User: The target is a MarR family DNA-binding transcriptional regulator from Butyrivibrio.

Target sequence: MYDKKLEEPKLNKRKDKETEEGNSKGKRCRPRNPDNEPIGHKFKMITEKIHKHQDEALRKDDLTFSQMGVLLTILFHGEEPITTGEICEILHITHPSAVGLINRLEEKKMVERSPNPNDSRSSFIKLTKKAWDFLQKNRKYNEQMDQDLIKDFSEEEVKQLRNFLDRIYSNVEQF

Starting minibinder sequence: MSLYELMRKLDEAMENGDREEVEKLLKEYRKEFRKYLKKNPGFSRIRYYFFQFLLEVVFFLKENQ

Modelled complex:
């Protein structure tokens, strides 16, 4: 029996949840039983923390999530310059919104404009070397964060985790 | 083939160093991702993850040239 004795000194009984005040909604609140916590709740909490770290990394480089979206869209288009209209189409945003994001990225030297000889109201947009360097840095950051998720896991534990996650994904596909 | 299935196949091809297979699968990934973008307007966290995976594949190809 490795379990420690379980009599933690739970001093005076916490107030009955029904009589407790100060709860943000005035409703009773009791701790979740760790063995019964919904698996979906764990996914949500983990995902939100990962998103927070990704956003913090962008802010350290003075970029917003939307600006990153534009950079990734240009990369998605391939090696040929993309037009402002194509960015609007892929991101499903208005032309003024795209122009604004592109202006901010140009100010940061992340993109370059060049004239579109076939349409004077449209510009060709491409990534600068600075943007490519940032994208590589961001890729490495995300790769490291993924490895840190399983820090101190054994190879067997990682293999089983991947199997469990795959099975959960398959179940969700059946919804 | 779903984007998730393509991601798994791409991961395997990259781990094996199979550049030709990565290029073939990337073409299919772009095609399926384009279909996804038409059905899912706006920029969301899910779209962000699919773009991030594309970034991994692009840099794999640049680094193994």
């Amino acid at each position: 029996m490795y379990d420690k004795k379980l009599e933690e000194p739970k001093l005076n009984k916490r107030k009955d949840k029904e009589t407790e005040e100060g709860n943000s909604k005035g409703k009773r609140c009791r701790p979740r039983n760790p063995d019964n916590e919904p698996i979906g709740h764990k996914f949500k909490m983990i995902t939100e923390k990962i998103h927070k770290h990704q956003d913090e990394a962008l802010r350290k480089d003075d970029l917003t999530f939307s600006q990153m979206g534009v950079l990734l869209t240009i990369l998605f288009h391939g090696e040929e310059p993309i037009t402002t209209g194509e960015i609007c189409e892929i991101l499903h945003i208005t032309h003024p919104s795209a122009v604004g994001l592109i202006n901010r990225l140009e100010e940061k030297k992340m993109v370059e404009r060049s004239p579109n000889p076939n349409d004077s109201r449209s510009s060709f947009i491409k990534l600068t070397k600075k943007a490519w360097d940032f994208l590589q840095k961001n890729r490495k950051y995300n790769e490291q964060m993924d490895q840190d998720l399983i820090k101190d896991f054994s190879e067997e534990e990682v293999k089983q985790l991947r199997n469990f996650l795959d099975r959960i994904y398959s179940n969700v596909e059946q919804f | 083939m779903s984007l998730y299935e393509l991601m798994r196949k791409l991961d395997e091809a990259m781990e094996n160093g199979d550049r030709e297979e990565v290029e073939k699968l990337l073409k299919e990934y772009r095609k399926e991702f384009r279909k996804y973008l038409k059905k899912n307007p706006g920029f969301s966290r899910i779209r962000y993850y699919f773009f991030q995976f594309l970034l991994e594949v692009v840099f794999f190809l640049k680094e193994n040239q």

All structures and binding effects here are computed predictions that experiments would have to confirm.

What does V58→I do in the binder's third helix?

Model: It is predicted to be harmless. Isoleucine lies against the target's L75 and W132 just as valine does, so this greasy patch seems to accept a slightly larger side chain. The starting sequence remains the best design so far.

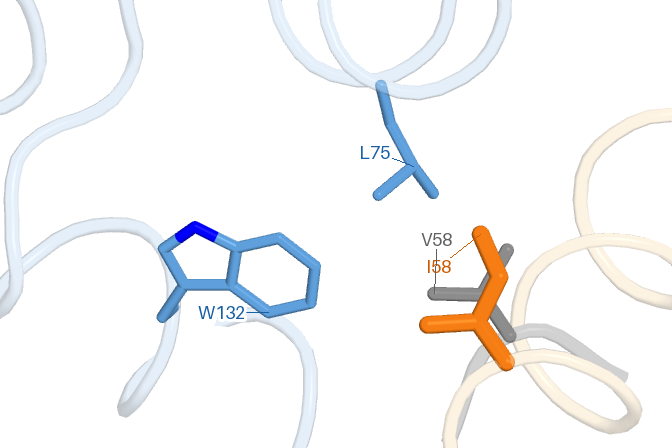
V58→I beside target L75 and W132, with the old side chain gray, the new one orange and target residues blue. Here and below, any dashes link polar atoms that lie close in one sampled model; the text goes by what most predictions agree on, which may be fewer bonds.

User: What about Y4→M in the first helix?

Model: The modelled interface holds steady. Tyrosine rests against target Y169, whereas methionine only grazes it, suggesting that this aromatic contact contributes little.

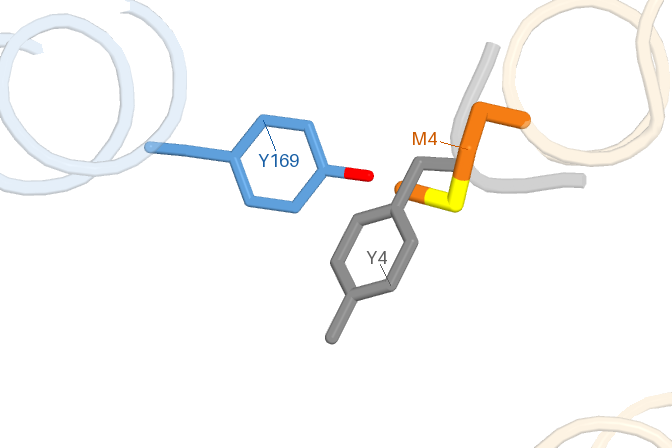
Y4→M beside target Y169.

User: And R34→L in the second helix?

Model: This is predicted to be harmless. Both side chains contact target F76, so leucine's hydrocarbon may stand in for arginine's stem, with no need for the charge.

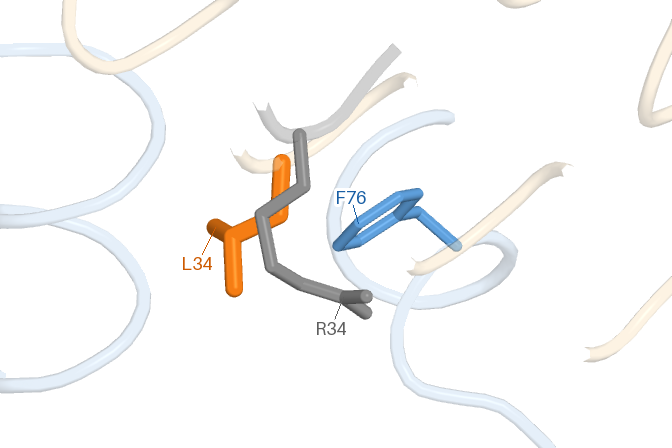
R34→L beside target F76.

User: What happens with Y4→F/V58→Q?

Model: The modelled interface deteriorates. Phenylalanine keeps the contact with target Y169, but glutamine loses target W132 while still touching L75. A polar amide on that hydrophobic patch is the likelier cause, although the variant does not separate the substitutions.

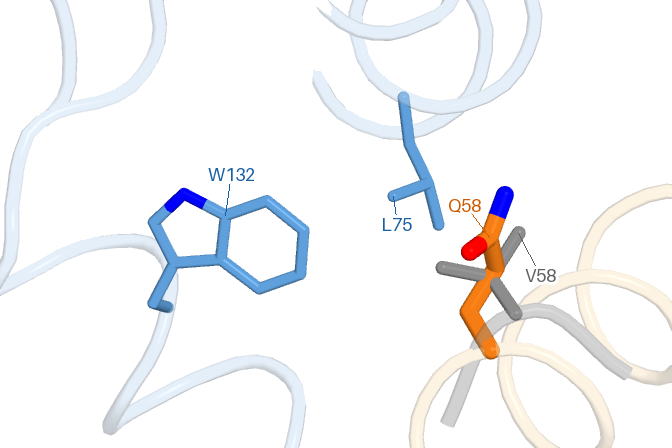
V58→Q with target L75 and W132.

User: How does F59→V in the third helix fare?

Model: Predicted binding is about the same. The ring spans the target's W132, L135, Q136 and R139, while valine reaches only W132 and R139. A smaller hydrophobic side chain apparently suffices.

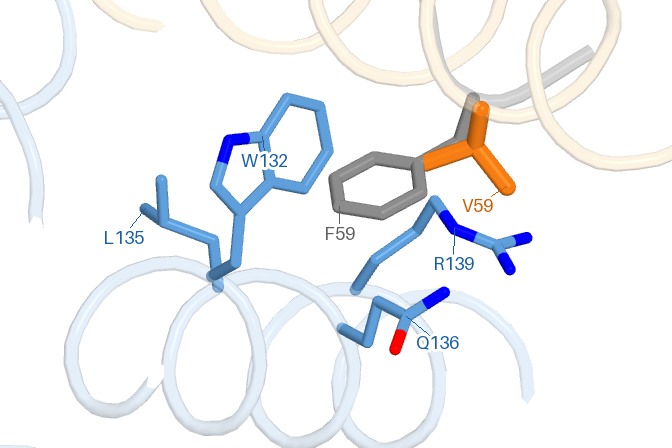
F59→V with target W132, L135, Q136 and R139.

User: And F51→A, in the same helix?

Model: It is predicted to be harmless. Alanine stays in touch with target L72 but gives up F76. Other binder residues still surround that target ring, which may explain the tolerance.

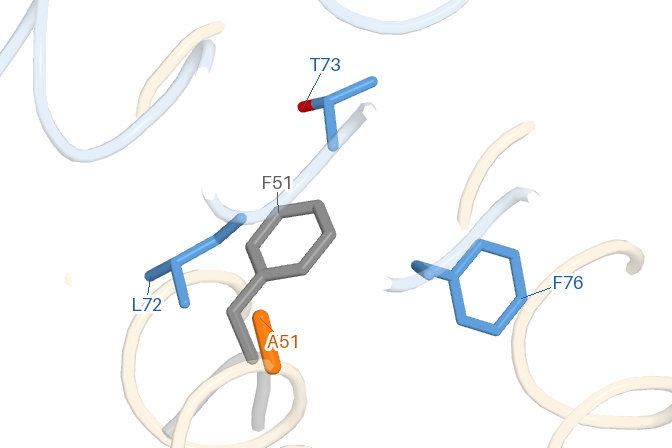
F51→A with target L72, T73 and F76.

User: What does F33→D/R45→I do?

Model: The pair is predicted to be harmful. In the second helix, aspartate loses phenylalanine's contact with target F76, and binder R34 and L37 lose that ring too. In the third, isoleucine retains target H51 but gives up F65 and arginine's salt bridge to D55. A charge beside an aromatic patch or the missing ion pair could be responsible.

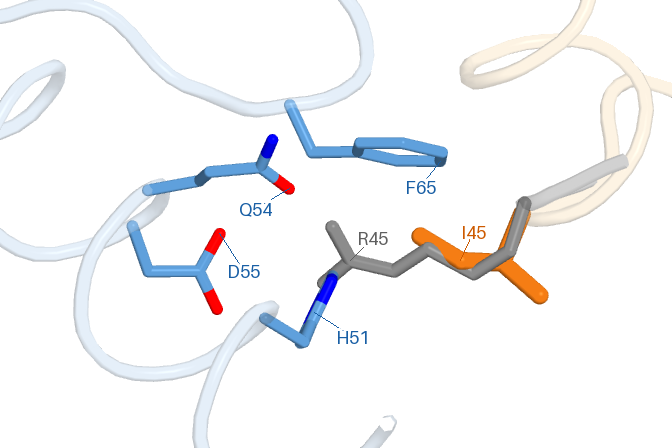
R45→I with target H51, Q54, D55 and F65.

User: How about R34→D/F51→L?

Model: The modelled interface is no better or worse. Aspartate hardly reaches target F76, while leucine preserves phenylalanine's contacts with target L72 and F76. Together with the earlier variants, this suggests that both binder positions are permissive.

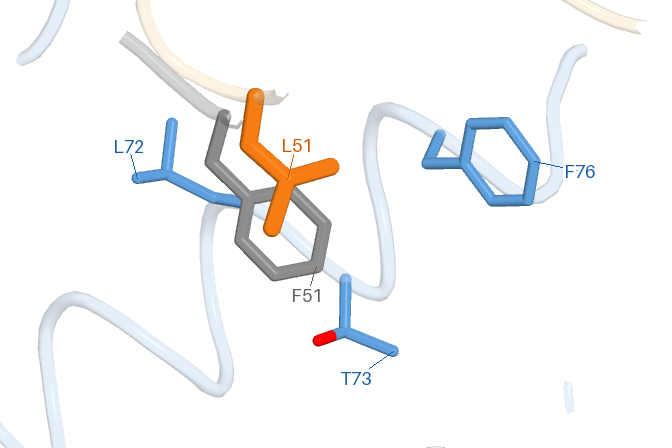
F51→L with target L72, T73 and F76.

User: What comes of V58→I/F59→L?

Model: Together they are predicted to be harmless. Isoleucine keeps target L75 and W132, and leucine keeps target W132, Q136 and R139 while losing L135. The patch remains covered by hydrophobic side chains, which may matter more than their exact shape.

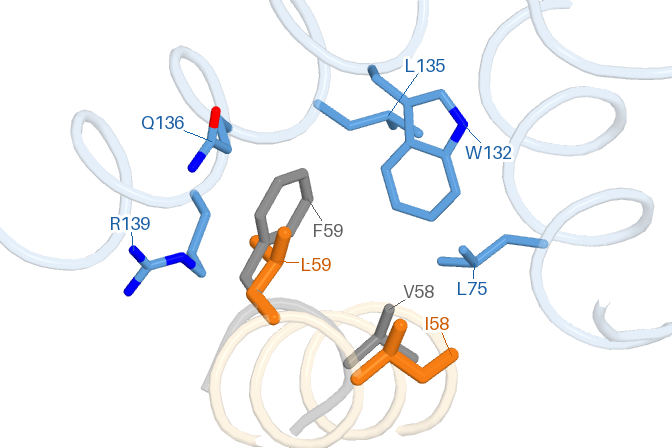
V58→I/F59→L with target L75, W132, L135, Q136 and R139.

User: And Y48→M in the third helix?

Model: Predicted binding hardly shifts. Methionine fits against the same target residues as tyrosine, F65, M68 and L72, so a flexible nonpolar chain seems adequate. Binder Q52 loses its hydrogen bonds to target N138 and N142 at no evident cost.

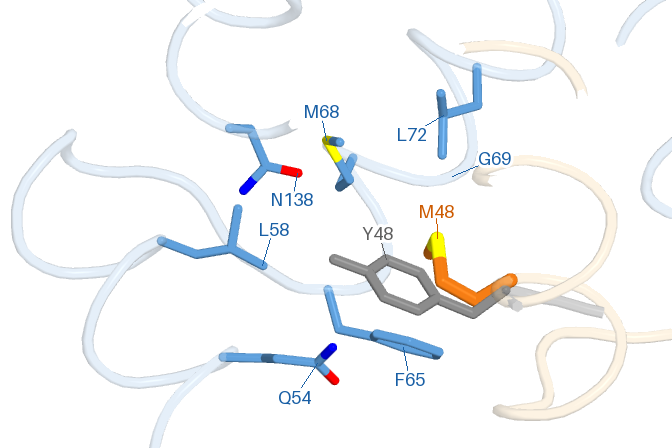
Y48→M amid target residues including F65, M68, L72 and N138.

User: What does F43→L/R45→N do?

Model: This variant is predicted to be harmless. In the binder's loop, position 43 trades target F65 and G69 for S66 and L91. Asparagine at 45 makes no lasting contact, so the salt bridge to target D55 disappears. That hints that F33→D was the greater problem in F33→D/R45→I, without proving it.

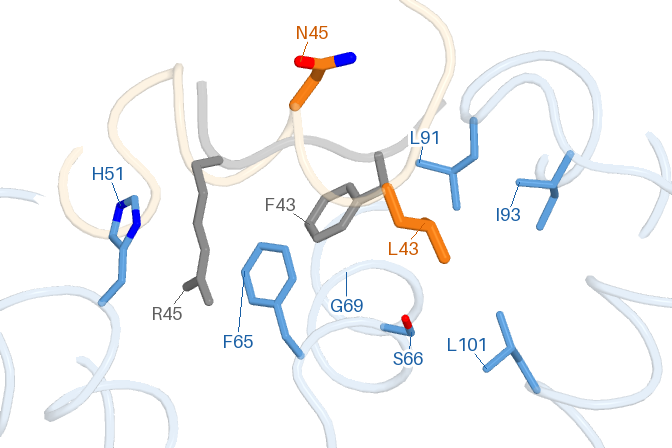
F43→L/R45→N amid target residues including H51, F65, S66, G69 and L91.

User: How does K38→Q/Y49→I turn out?

Model: The modelled interface stays level, leaving the starting sequence as the best design so far. Position 38, in the second helix, only brushes target H92 with either side chain. Isoleucine at 49, in the third, loses tyrosine's hydrogen bond to target H51, which appears dispensable.

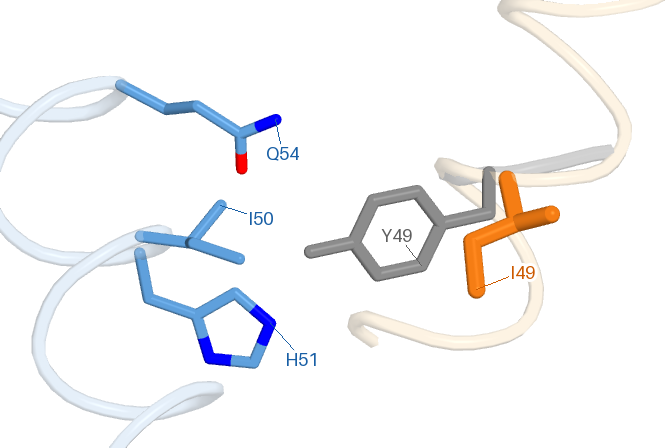
Y49→I with target I50, H51 and Q54.

User: What about F43→Q?

Model: The modelled interface improves, and this becomes the best design so far. Phenylalanine lies against target F65 and G69, whereas glutamine only skims F65 and L91, so the contacts do not explain the gain. A polar residue may simply suit this loop better than phenylalanine or leucine.

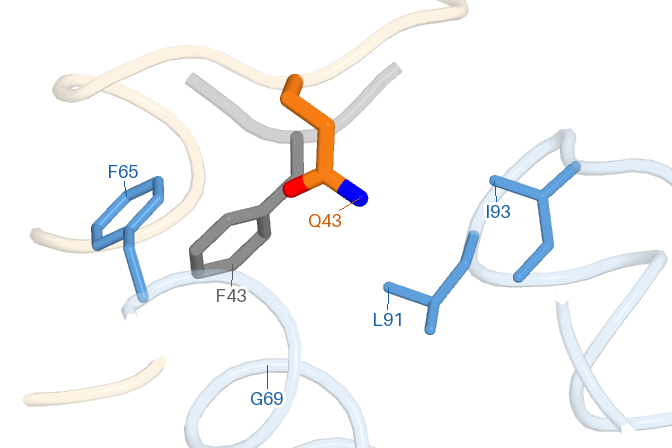
F43→Q with target F65, G69, L91 and I93.

User: With F43→Q kept, what does F33→L/F60→W do?

Model: The modelled interface improves greatly, and both substitutions join F43→Q in the best design so far. Leucine contacts target F76, as phenylalanine does. Position 60, in the third helix, has no persistent target contact before or after, and binder R47 loses its hydrogen bond to the backbone of target I90. These contacts leave the gain unexplained. The binder's helices might settle together better, but neither substitution can be credited alone.

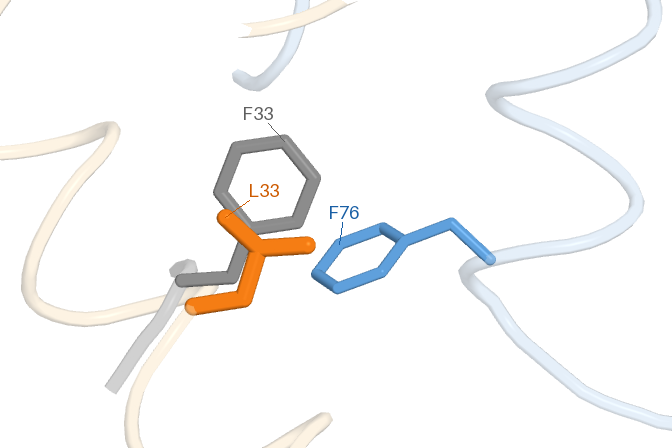
F33→L beside target F76.

User: On that design, what is the effect of R30→K in the second helix?

Model: It is predicted to be very harmful, so R30 stays. Arginine hydrogen-bonds to the backbone of target L75 and F76 and also leans against F76. Lysine keeps the F76 interactions but loses the bond to L75, while binder L37 loses target F76 and binder F51 loses target T73. Since the charge is unchanged, arginine's broad guanidinium group probably matters, bridging neighboring backbone carbonyls in a way that lysine's amine does not.

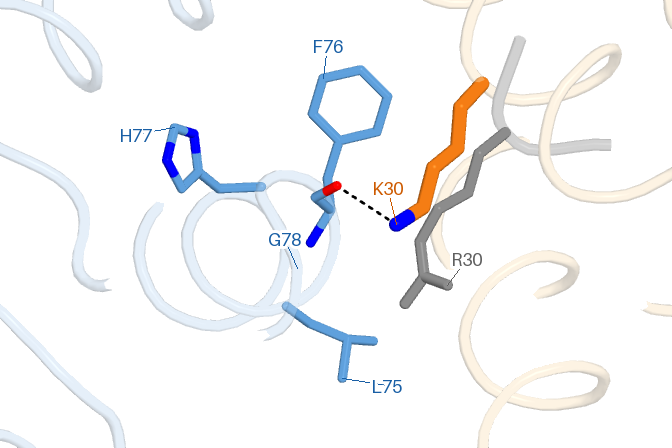
R30→K with target L75, F76, H77 and G78.

User: And R8→K/Y48→F?

Model: The modelled interface deteriorates relative to the best design so far, and neither substitution is kept. In the first helix, lysine forms a salt bridge with target D166, where arginine in this design has no stable contact. Phenylalanine retains target F65 and L72 and adds M68. However, binder F51 loses target T73, and binder Q52 loses its hydrogen bond to target N142. The cause is unclear, since Y48→M also removes the hydroxyl and that bond, yet is tolerated in the starting design.

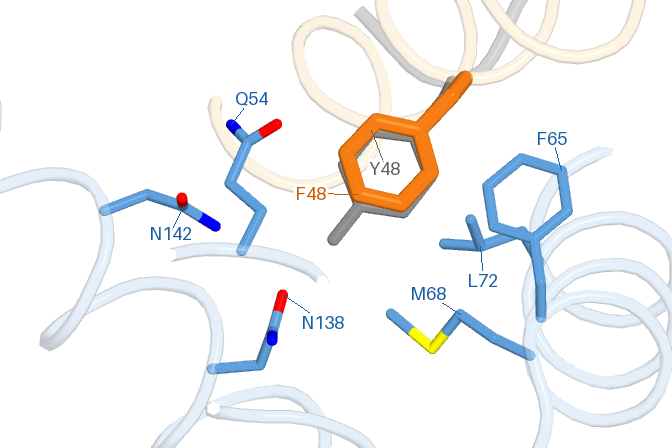
Y48→F with target Q54, F65, M68, L72, N138 and N142.

User: Which design is best overall, and what does this target want from a binder?

Model: The best carries F33→L/F43→Q/F60→W. Its interface is predicted with confidence and is modelled as far better than the starting one.

Final sequence: MSLYELMRKLDEAMENGDREEVEKLLKEYRKELRKYLKKNPGQSRIRYYFFQFLLEVVFWLKENQ

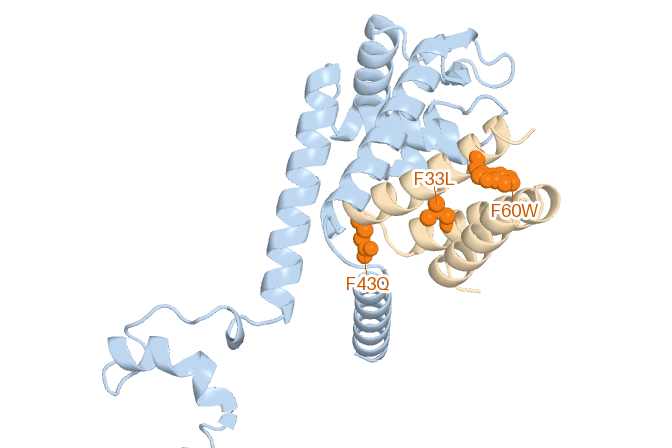
The final complex, with the target pale blue, the binder pale orange and the side chains changed by F33→L/F43→Q/F60→W as orange spheres.

The predictions favor a binder whose second and third helices cover the target's hydrophobic surface around L72, L75, F76 and W132. The clearest preference is arginine at binder position 30, bonding to the backbone of target L75 and F76. Hydrophobic side chains appear to suit position 33, against target F76, and position 58, where valine or isoleucine meets target L75 and W132. Glutamine is favored at loop position 43, as is the pairing of L33 with W60. Binder L37, L54 and L55 add nonpolar contacts and Q52 adds hydrogen bonds, though no variant changes these residues.

Binder positions 48, 51 and 59 accept smaller nonpolar side chains in the starting design, and positions 4, 34, 45 and 49 can give up contacts at little predicted cost. The predictions argue against lysine at 30 and the R8→K/Y48→F combination and, less certainly because each comes with another substitution, against aspartate at 33 and glutamine at 58.